The target is the molybdenum cofactor biosynthesis protein MoaE from Bacillaceae.

Target sequence: MTHTYYEVIDTPISIEDVTNKVIQRECGAVTTFIGTVREFTKGRRTLYLEYVAYKIMAEKQLEKIGTEVEGKWPGTYVAITHRIGTLQISDLAVVVAVATPHRKAAYEANEYIMERIKQIVP

Starting minibinder sequence: GAAFLVRNRGYEEELTDEELRAAQKQVLERAKELAKKVKDPAKREEMEEFVAGLEADVNRVQRNPGTSSETAKKLLQQAEVVLAYLESQ

Modelled complex:
């Protein structure tokens, strides 16, 4: 039985844990995207960012993105963990892992996921 | 619709515990009103589920006078994210 994981957490994200969730024997490619907090955004210096979400609602929205991906790229496994709370410069805000049979879809699906995440995380 | 609120560093006005709790109730009641008006039945059911969870959390804070101001403020912010999402539906 295939599993996909969508989490919103208020503790640091483990890249390894997110990536390991999508490892499948039938998949030969995994891509992991790591979004971090930048020091400068639009010419302004960032001291820290605060992310607020209602966990259950936010996780459902991430799950919907994953479902879109599974429909567009059959045979794809997705895990997304987004951190909330107060994040400092260079903290990991989001980690997206995608596993696919072959590498092209892993790049395409991960890019799609990030574009969709930008729509729900302004 | 946005499911997260992102803020850069800045000053925020402090609310008293009484003001925070009153705001929680007001936001919750507005969210309940909007959820009922969602046209698509599947979306409405989903929104009402989110609002029911939020209501349980708000009730827990309202019944516990020992809840910290930080916890109460966090819940208010979460409620405002839910309300903003509903307003975009």
């Amino acid at each position: 039985m295939t599993h996909t994981y969508y989490e919103v957490i208020d503790t640091p994200i483990s890249i390894e844990d997110v990536t390991n969730k999508v490892i499948q024997r039938e998949c030969g490619a995994v891509t992991t995207f790591i979004g971090t907090v930048r020091e400068f955004t639009k010419g302004r210096r960032t001291l820290y960012l605060e992310y607020v979400a209602y966990k259950i609602m936010a996780e459902k929205q991430l799950e919907k993105i994953g479902t879109e991906v599974e429909g567009k790229w059959p045979g794809t496994y997705v895990a997304i963990t987004h951190r909330i709370g107060t994040l400092q410069i260079s903290d990991l805000a989001v980690v997206v892992a995608v596993a696919t049979p072959h590498r092209k879809a892993a790049y395409e699906a991960n890019e799609y996921i990030m574009e969709r995440i930008k729509q729900i995380v302004p | 619709g946005a499911a997260f609120l992102v803020r850069n560093r800045g000053y925020e006005e402090e609310l008293t515990d009484e003001e925070l709790r009153a705001a929680q109730k007001q936001v919750l009641e507005r969210a309940k009103e909007l959820a009922k008006k969602v046209k698509d039945p599947a979306k409405r059911e989903e929104m009402e589920e989110f609002v029911a969870g939020l209501e349980a959390d708000v009730n827990r804070v309202q019944r516990n006078p020992g809840t910290s101001s930080e916890t109460a403020k966090k819940l208010l912010q979460q409620a405002e994210v839910v309300l903003a999402y509903l307003e975009s539906q």

All structures and outcomes are computed predictions, without experimental confirmation.

## Candidate 1: V6Y

The replacement evaluated is V6Y, and the result is a looser predicted binder than the starting design. Val6, on the binder's first strand, rests against target Tyr51. With tyrosine there, the binder cannot be placed reliably, which suggests that the site does not readily accommodate a large ring.

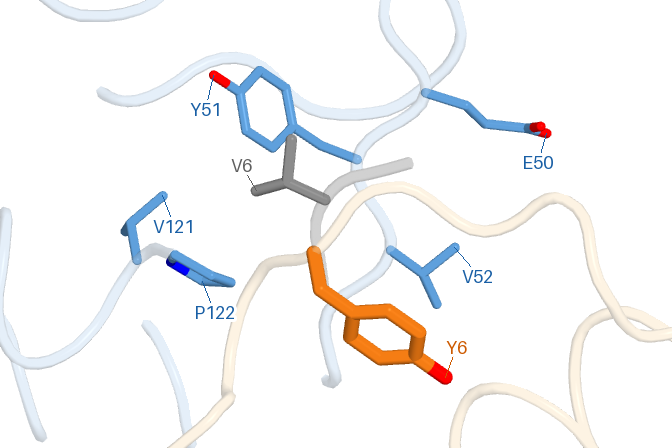
V6Y, with the old side chain in gray, the new one in orange, and target residues including Tyr51, Val121 and Pro122 in blue. Only one of the repeated predictions is pictured each time, with dashes for its possible hydrogen bonds; the text counts only contacts that most of the models share.

## Candidate 2: V6L

If V6L were made, binding would probably be compromised. Leucine keeps the hydrophobic character of the valine beside target Tyr51, yet no dependable complex emerges. Hydrophobicity alone appears insufficient, and valine's compact shape and preference for strands may both matter.

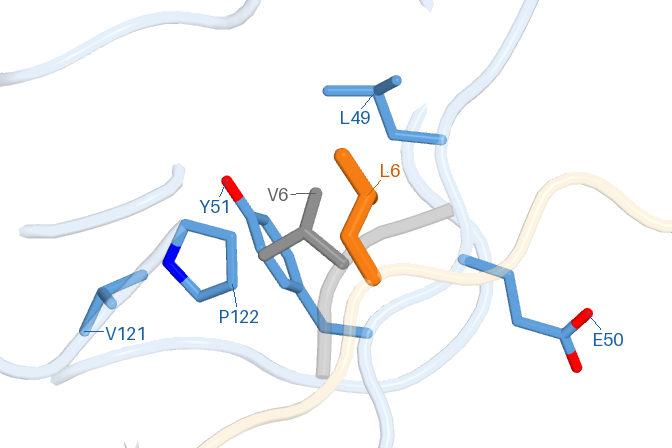
V6L beside target Leu49, Tyr51 and Pro122.

## Candidate 3: L5F/D57S

For L5F/D57S, the probable effect is a large impairment. Binder Leu5 forms a backbone hydrogen bond with target Val52, while Asp57, on the binder's second helix, hydrogen bonds to target Tyr54. The variant's position on the target is uncertain, and the effects of a bulkier strand residue and a shorter polar side chain cannot be separated.

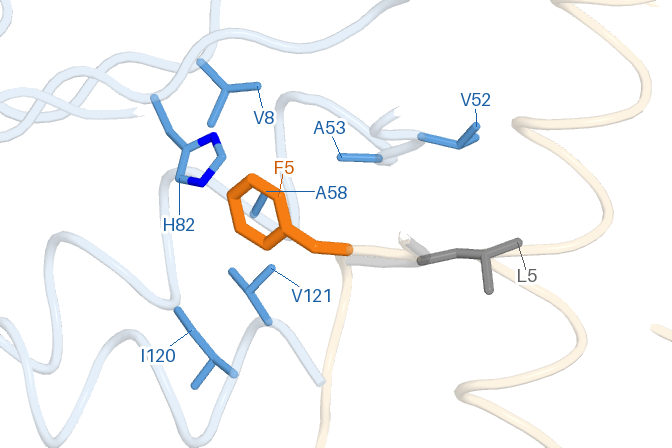
L5F with target Val52, Ala53 and His82.

## Candidate 4: V6I/Q77F

Carrying V6I/Q77F, the binder is probably weaker than the running best. Binder Val6 and Gln77, the latter on the third helix, originally touch target Tyr51 and Val52, respectively. Isoleucine preserves valine's branching, but no trustworthy binding mode results, and either replacement could be responsible.

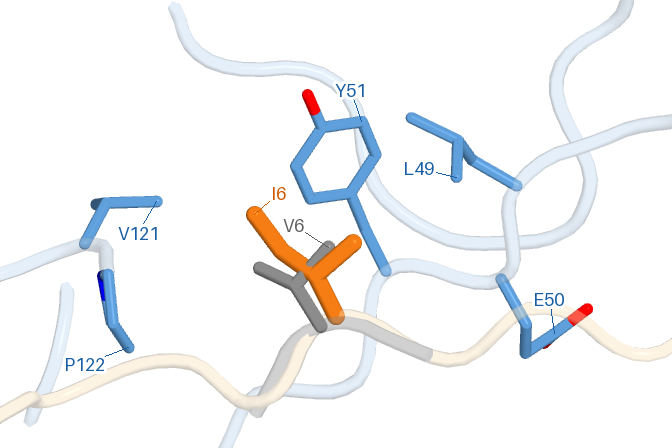
V6I near target Leu49, Tyr51 and Pro122.

## Candidate 5: R9A

Predicted engagement of the target by the R9A variant is about unchanged. Arg9, in the loop after the binder's strand, lies against target Tyr48 and shares a backbone hydrogen bond with it. Alanine keeps both interactions and also touches target Leu47, so the long, charged side chain seems dispensable. The replacement is not retained.

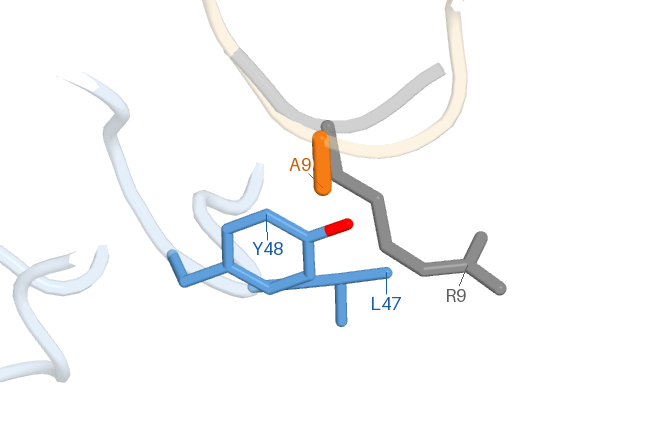
R9A next to target Leu47 and Tyr48.

## Candidate 6: E46K/Q78R

The pair evaluated is E46K/Q78R, and the result is a far looser predicted binder than the running best. Glu46, on the binder's second helix, forms a salt bridge with target Lys64, and Gln78, on the third, leans on target Tyr54. The variant has no reliable placement. Reversing the charge opposite a lysine plausibly causes repulsion, although the arginine may also contribute.

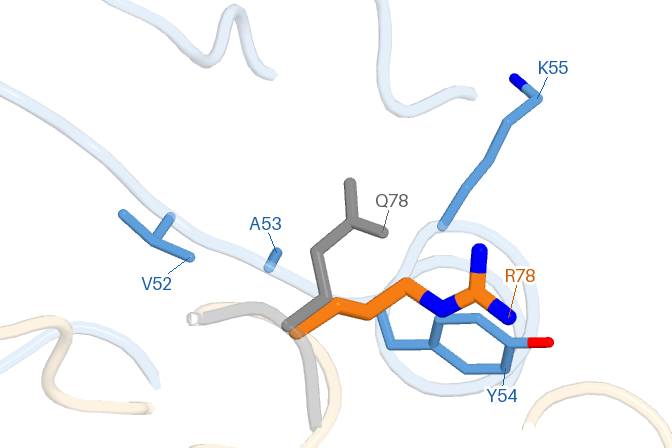
Q78R, laid onto the earlier design's pose, near target Val52, Tyr54 and Lys55.

## Candidate 7: G53S

If G53S were made, binding would probably be greatly improved. Gly53, on the binder's second helix, meets target Tyr54 only through a backbone hydrogen bond. Serine preserves that bond and adds further hydrogen bonding and close contact with the same tyrosine. Its small hydroxyl side chain appears to fill unused space, and replacing glycine may also steady the helix. G53S is carried forward in the running best.

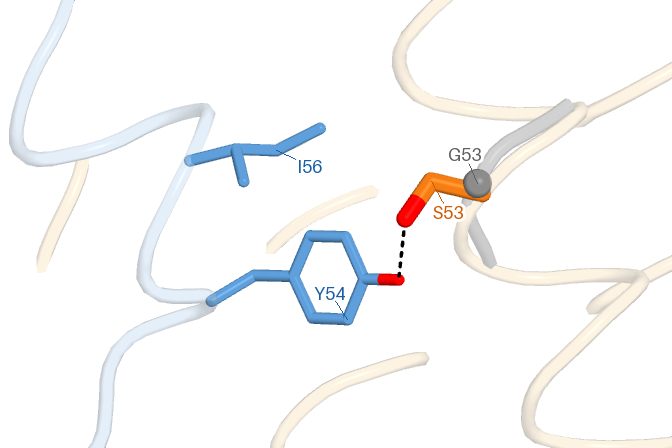
G53S beside target Tyr54 and Ile56.

## Candidate 8: Y85F

For Y85F, the probable effect is an improvement. Tyr85, on the binder's third helix, lies against target Met57 and Gln61 and hydrogen bonds to the latter. Phenylalanine gives up the bond but keeps both contacts, suggesting that the ring is the useful part. Elsewhere, binder Ser53 now reaches target Ile56, and binder Asp57 settles against target Tyr54. Y85F joins G53S in the running best.

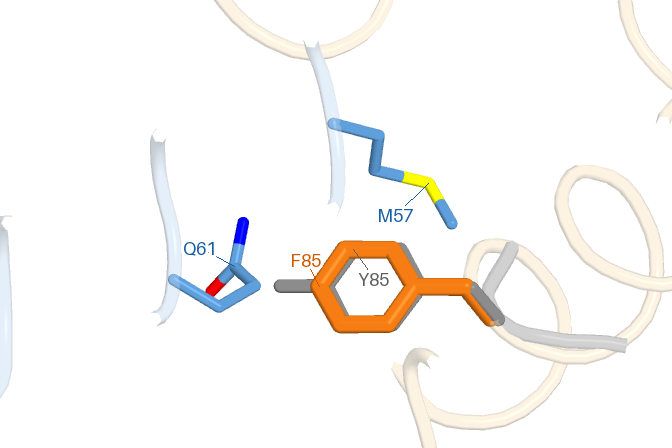
Y85F with target Met57 and Gln61.

## Candidate 9: A3Y/G10Y

Carrying A3Y/G10Y, the binder is probably much weaker than the running best. Binder loop residue Ala3 touches target Gln61 and forms a backbone hydrogen bond with target Ile120, whereas tyrosine only grazes target Met57 and Ile120. Neighboring binder Phe4 also loses its backbone bond to Ile120. At binder position 10, glycine brushes target Tyr48 and tyrosine finds no consistent partner. Crowding at position 3 is a plausible cause, though it is not isolated.

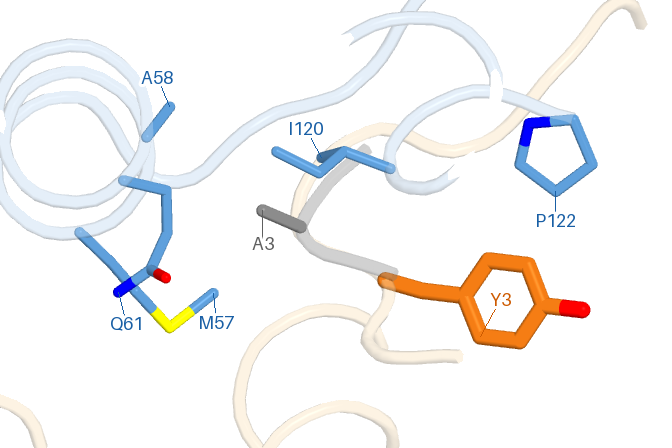
A3Y among target Met57, Gln61 and Ile120.

## Candidate 10: F4W/Q78F

Predicted engagement by the F4W/Q78F variant wanes sharply. Binder Phe4 occupies a largely hydrophobic pocket lined by target Ala53, Ala58, His82, Ile84, Ile120 and Val121, and binder Gln78 adjoins target Tyr54. No convincing complex is obtained. Tryptophan may be too large for the pocket, but the new ring at position 78 could also interfere.

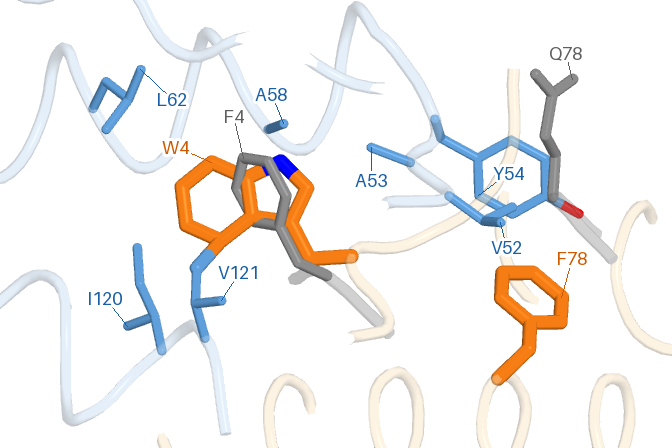
F4W/Q78F with target Ala53, Tyr54, Ala58, Ile120 and Val121.

## Candidate 11: R9V

The replacement evaluated is R9V, and the result is a looser predicted binder than the running best. By this stage, binder Arg9 rests against target Leu47. Valine only skims target Tyr48, and binder Asp57 loses its close fit against target Tyr54. Because alanine is tolerated in the starting design, valine's branched shape is a likelier cause than the loss of charge.

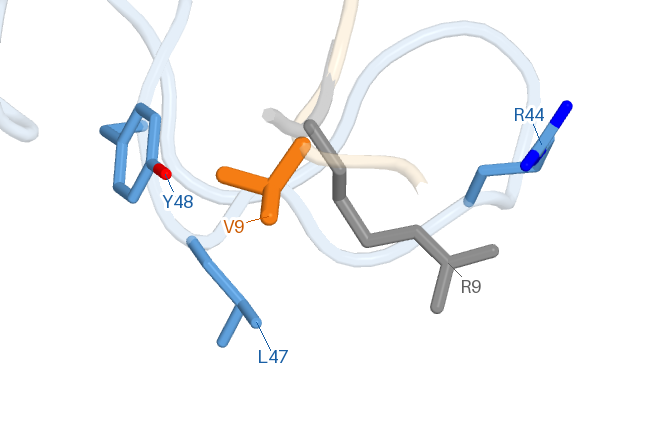
R9V near target Arg44, Leu47 and Tyr48.

## Candidate 12: R9D/F50Y

If R9D/F50Y were made, binding would probably be improved. Binder position 9 trades its contact with target Leu47 for a backbone hydrogen bond to target Tyr48. On the binder's second helix, Tyr50 keeps phenylalanine's contacts with target Ile56, Met57 and Lys60 and adds a hydrogen bond to target Gln61. A hydroxyl-bearing ring seems suited to this nonpolar patch with a polar edge.

Binder Glu46 also gains a bond to Gln61 and binder Val6 reaches target Pro122, while binder Asp57 sits less closely against target Tyr54. Neither replacement can be credited alone, and both enter the running best.

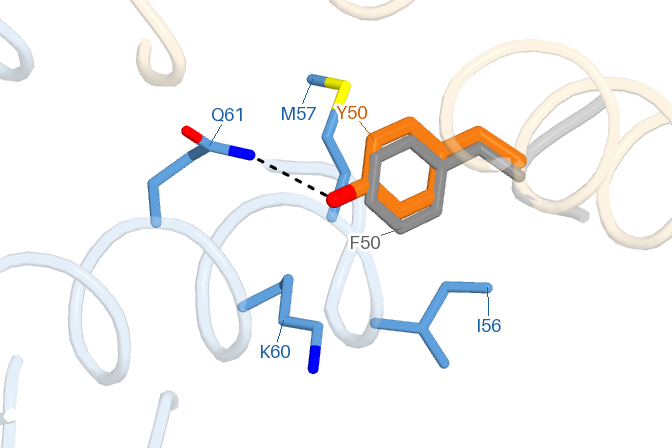
F50Y beside target Ile56, Met57, Lys60 and Gln61.

## Candidate 13: Y50F/D57I

For Y50F/D57I, the probable effect is a severe impairment. The replacements remove the polar groups of binder Tyr50 and Asp57, which hydrogen bond to target Gln61 and Tyr54, respectively, and the binding mode becomes uncertain. Earlier designs dock with Phe50, so suspicion falls more on Ile57, although it is not tested alone.

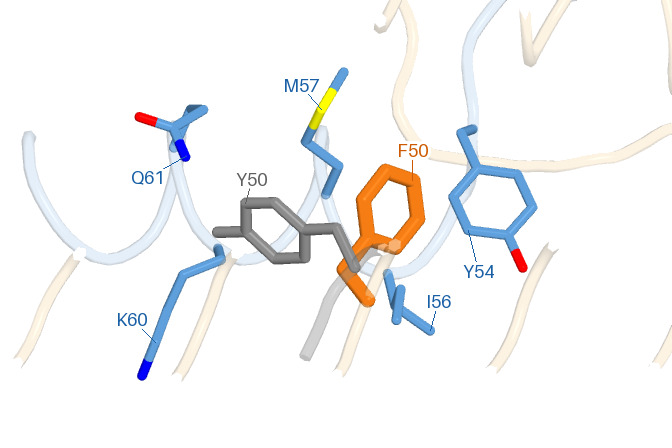
Y50F, laid onto the earlier design's pose, with target Ile56, Met57, Lys60 and Gln61.

## Candidate 14: G1R

Carrying G1R, the binder is probably weaker than the running best. Whether glycine or arginine, the binder's first residue makes only marginal contact with target Gln119 and Ile120. The contacts do not explain the decline.

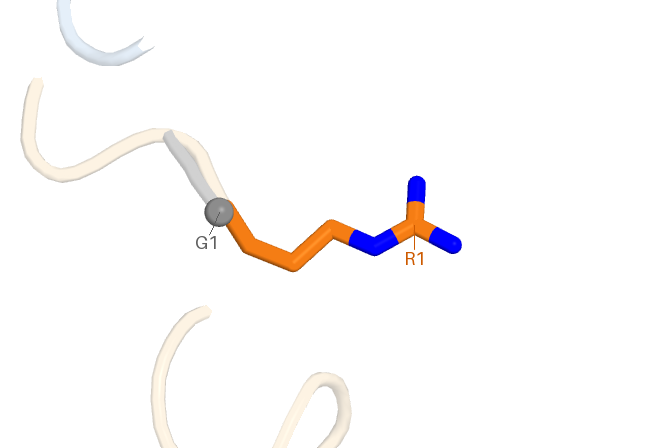
G1R, with no target residue close enough to be drawn.

## Candidate 15: F4M/Y50I

Predicted engagement by the F4M/Y50I variant wanes. Binder Met4 loses phenylalanine's pocket contacts and backbone bond to target Ile120, and merely brushes target Tyr51 and Val52. Binder Ile50 touches target Tyr54, Met57 and Lys60 but lacks tyrosine's bond to Gln61. Binder Glu46 gains contact with target Lys60, while binder Val6 leaves target Pro122. Hydrophobic side chains apparently fail to substitute for at least one of the two rings.

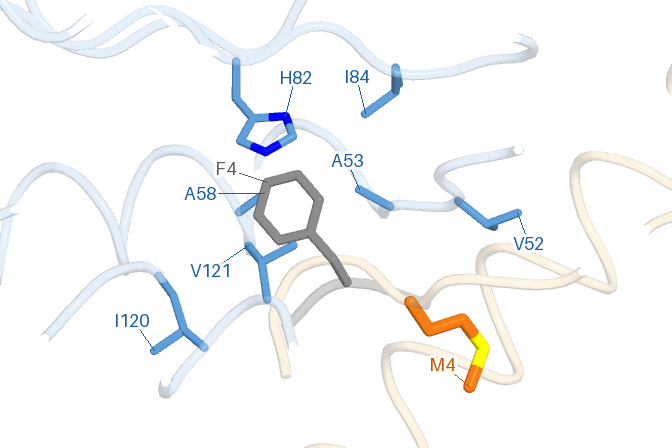
F4M with target Ala53, Ala58, His82, Ile84 and Ile120.

## Candidate 16: Q77F

The replacement evaluated is Q77F, and the result is predicted to bind about as tightly as the running best. Binder Gln77 now lies at the fringe of target Glu50 and Val52. Phenylalanine makes firmer contact with Val52, but binder Arg7 no longer lies against Glu50, so the changes may offset each other. Q77F is not retained. Its neutrality here points toward V6I as the liability in candidate 4, though the backgrounds differ.

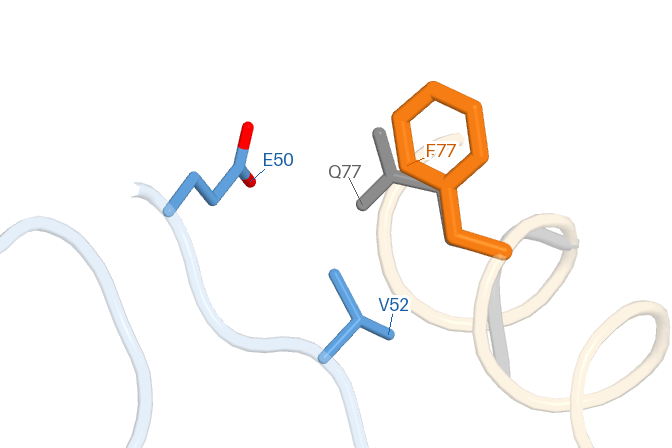
Q77F next to target Glu50 and Val52.

## Candidate 17: N8Q/Y50W

If N8Q/Y50W were made, binding would probably be compromised. In the binder's loop, Asn8 only grazes target Tyr48 and Leu49, whereas glutamine rests on Leu49 and hydrogen bonds to target Thr46. Binder Trp50 still covers target Ile56, Met57 and Lys60 but loses the bond to Gln61. Binder Glu46 exchanges its own Gln61 bond for a salt bridge with Lys60, and binder Val6 parts from target Pro122. These losses may outweigh the gains, but neither replacement is isolated.

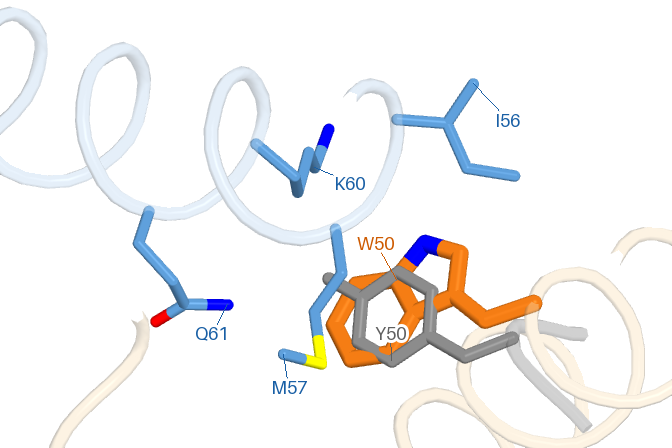
Y50W beside target Ile56, Met57, Lys60 and Gln61.

## Candidate 18: D9Y/E46S

For D9Y/E46S, the probable effect is a large impairment. Binder Tyr9 leans on target Tyr48 without aspartate's backbone hydrogen bond. Binder Ser46, short and uncharged, keeps neither glutamate's salt bridge with target Lys64 nor its bond to target Gln61. Binder Gln77 gains contact with target Val52, while binder Val6 loses target Pro122. The missing polar interactions plausibly account for the decline, in unknown shares.

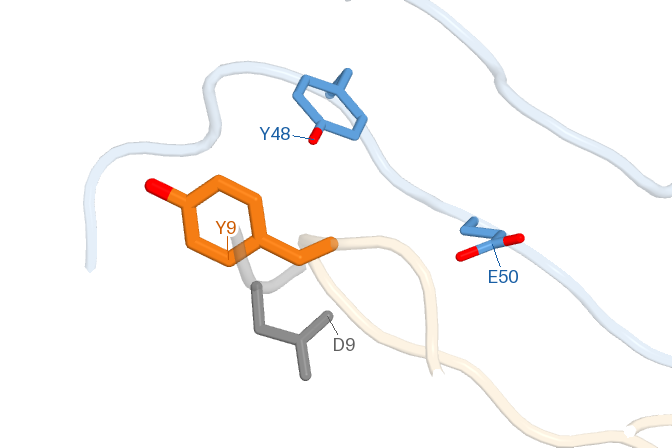
D9Y near target Tyr48 and Glu50.

## Final design

The best design overall is candidate 12, which carries R9D/F50Y/G53S/Y85F. It is predicted to bind far better than the starting design, and its interface is modelled with confidence.

Final sequence: GAAFLVRNDGYEEELTDEELRAAQKQVLERAKELAKKVKDPAKREEMEEYVASLEADVNRVQRNPGTSSETAKKLLQQAEVVLAFLESQ

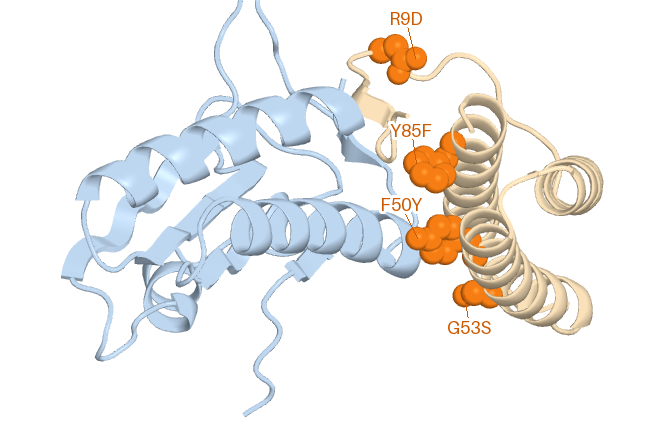
The final complex, with the target in pale blue, the binder in pale orange and the side chains that differ from the start as orange spheres.

## What the predictions favor

The predictions favor a binder whose strand pairs with the target's, through backbone bonds from binder Leu5 and Arg7 to target Val52 and Glu50, with Arg7 also forming a salt bridge to Glu50. Around this pairing, the preferred binder residues are a small alanine at 3, phenylalanine at 4 for the hydrophobic pocket, and compact valine at 6.

On the binder's helices, the clearest gain comes from serine at 53, which joins Leu54, Asp57, Gln78 and Val82 around target Tyr54. Target Met57 and Gln61 favor aromatic partners: phenylalanine at binder position 85 and hydrogen-bonding tyrosine at 50, whose benefit is seen only together with Asp9. Glutamate at binder position 46 complements target Lys64.

The predictions disfavor larger residues at binder position 6, valine at 9 and arginine at 1. Paired replacements also argue, less conclusively, against adding bulk at 3, replacing Phe4 or Tyr50, and removing the acidic side chains at 46 and 57.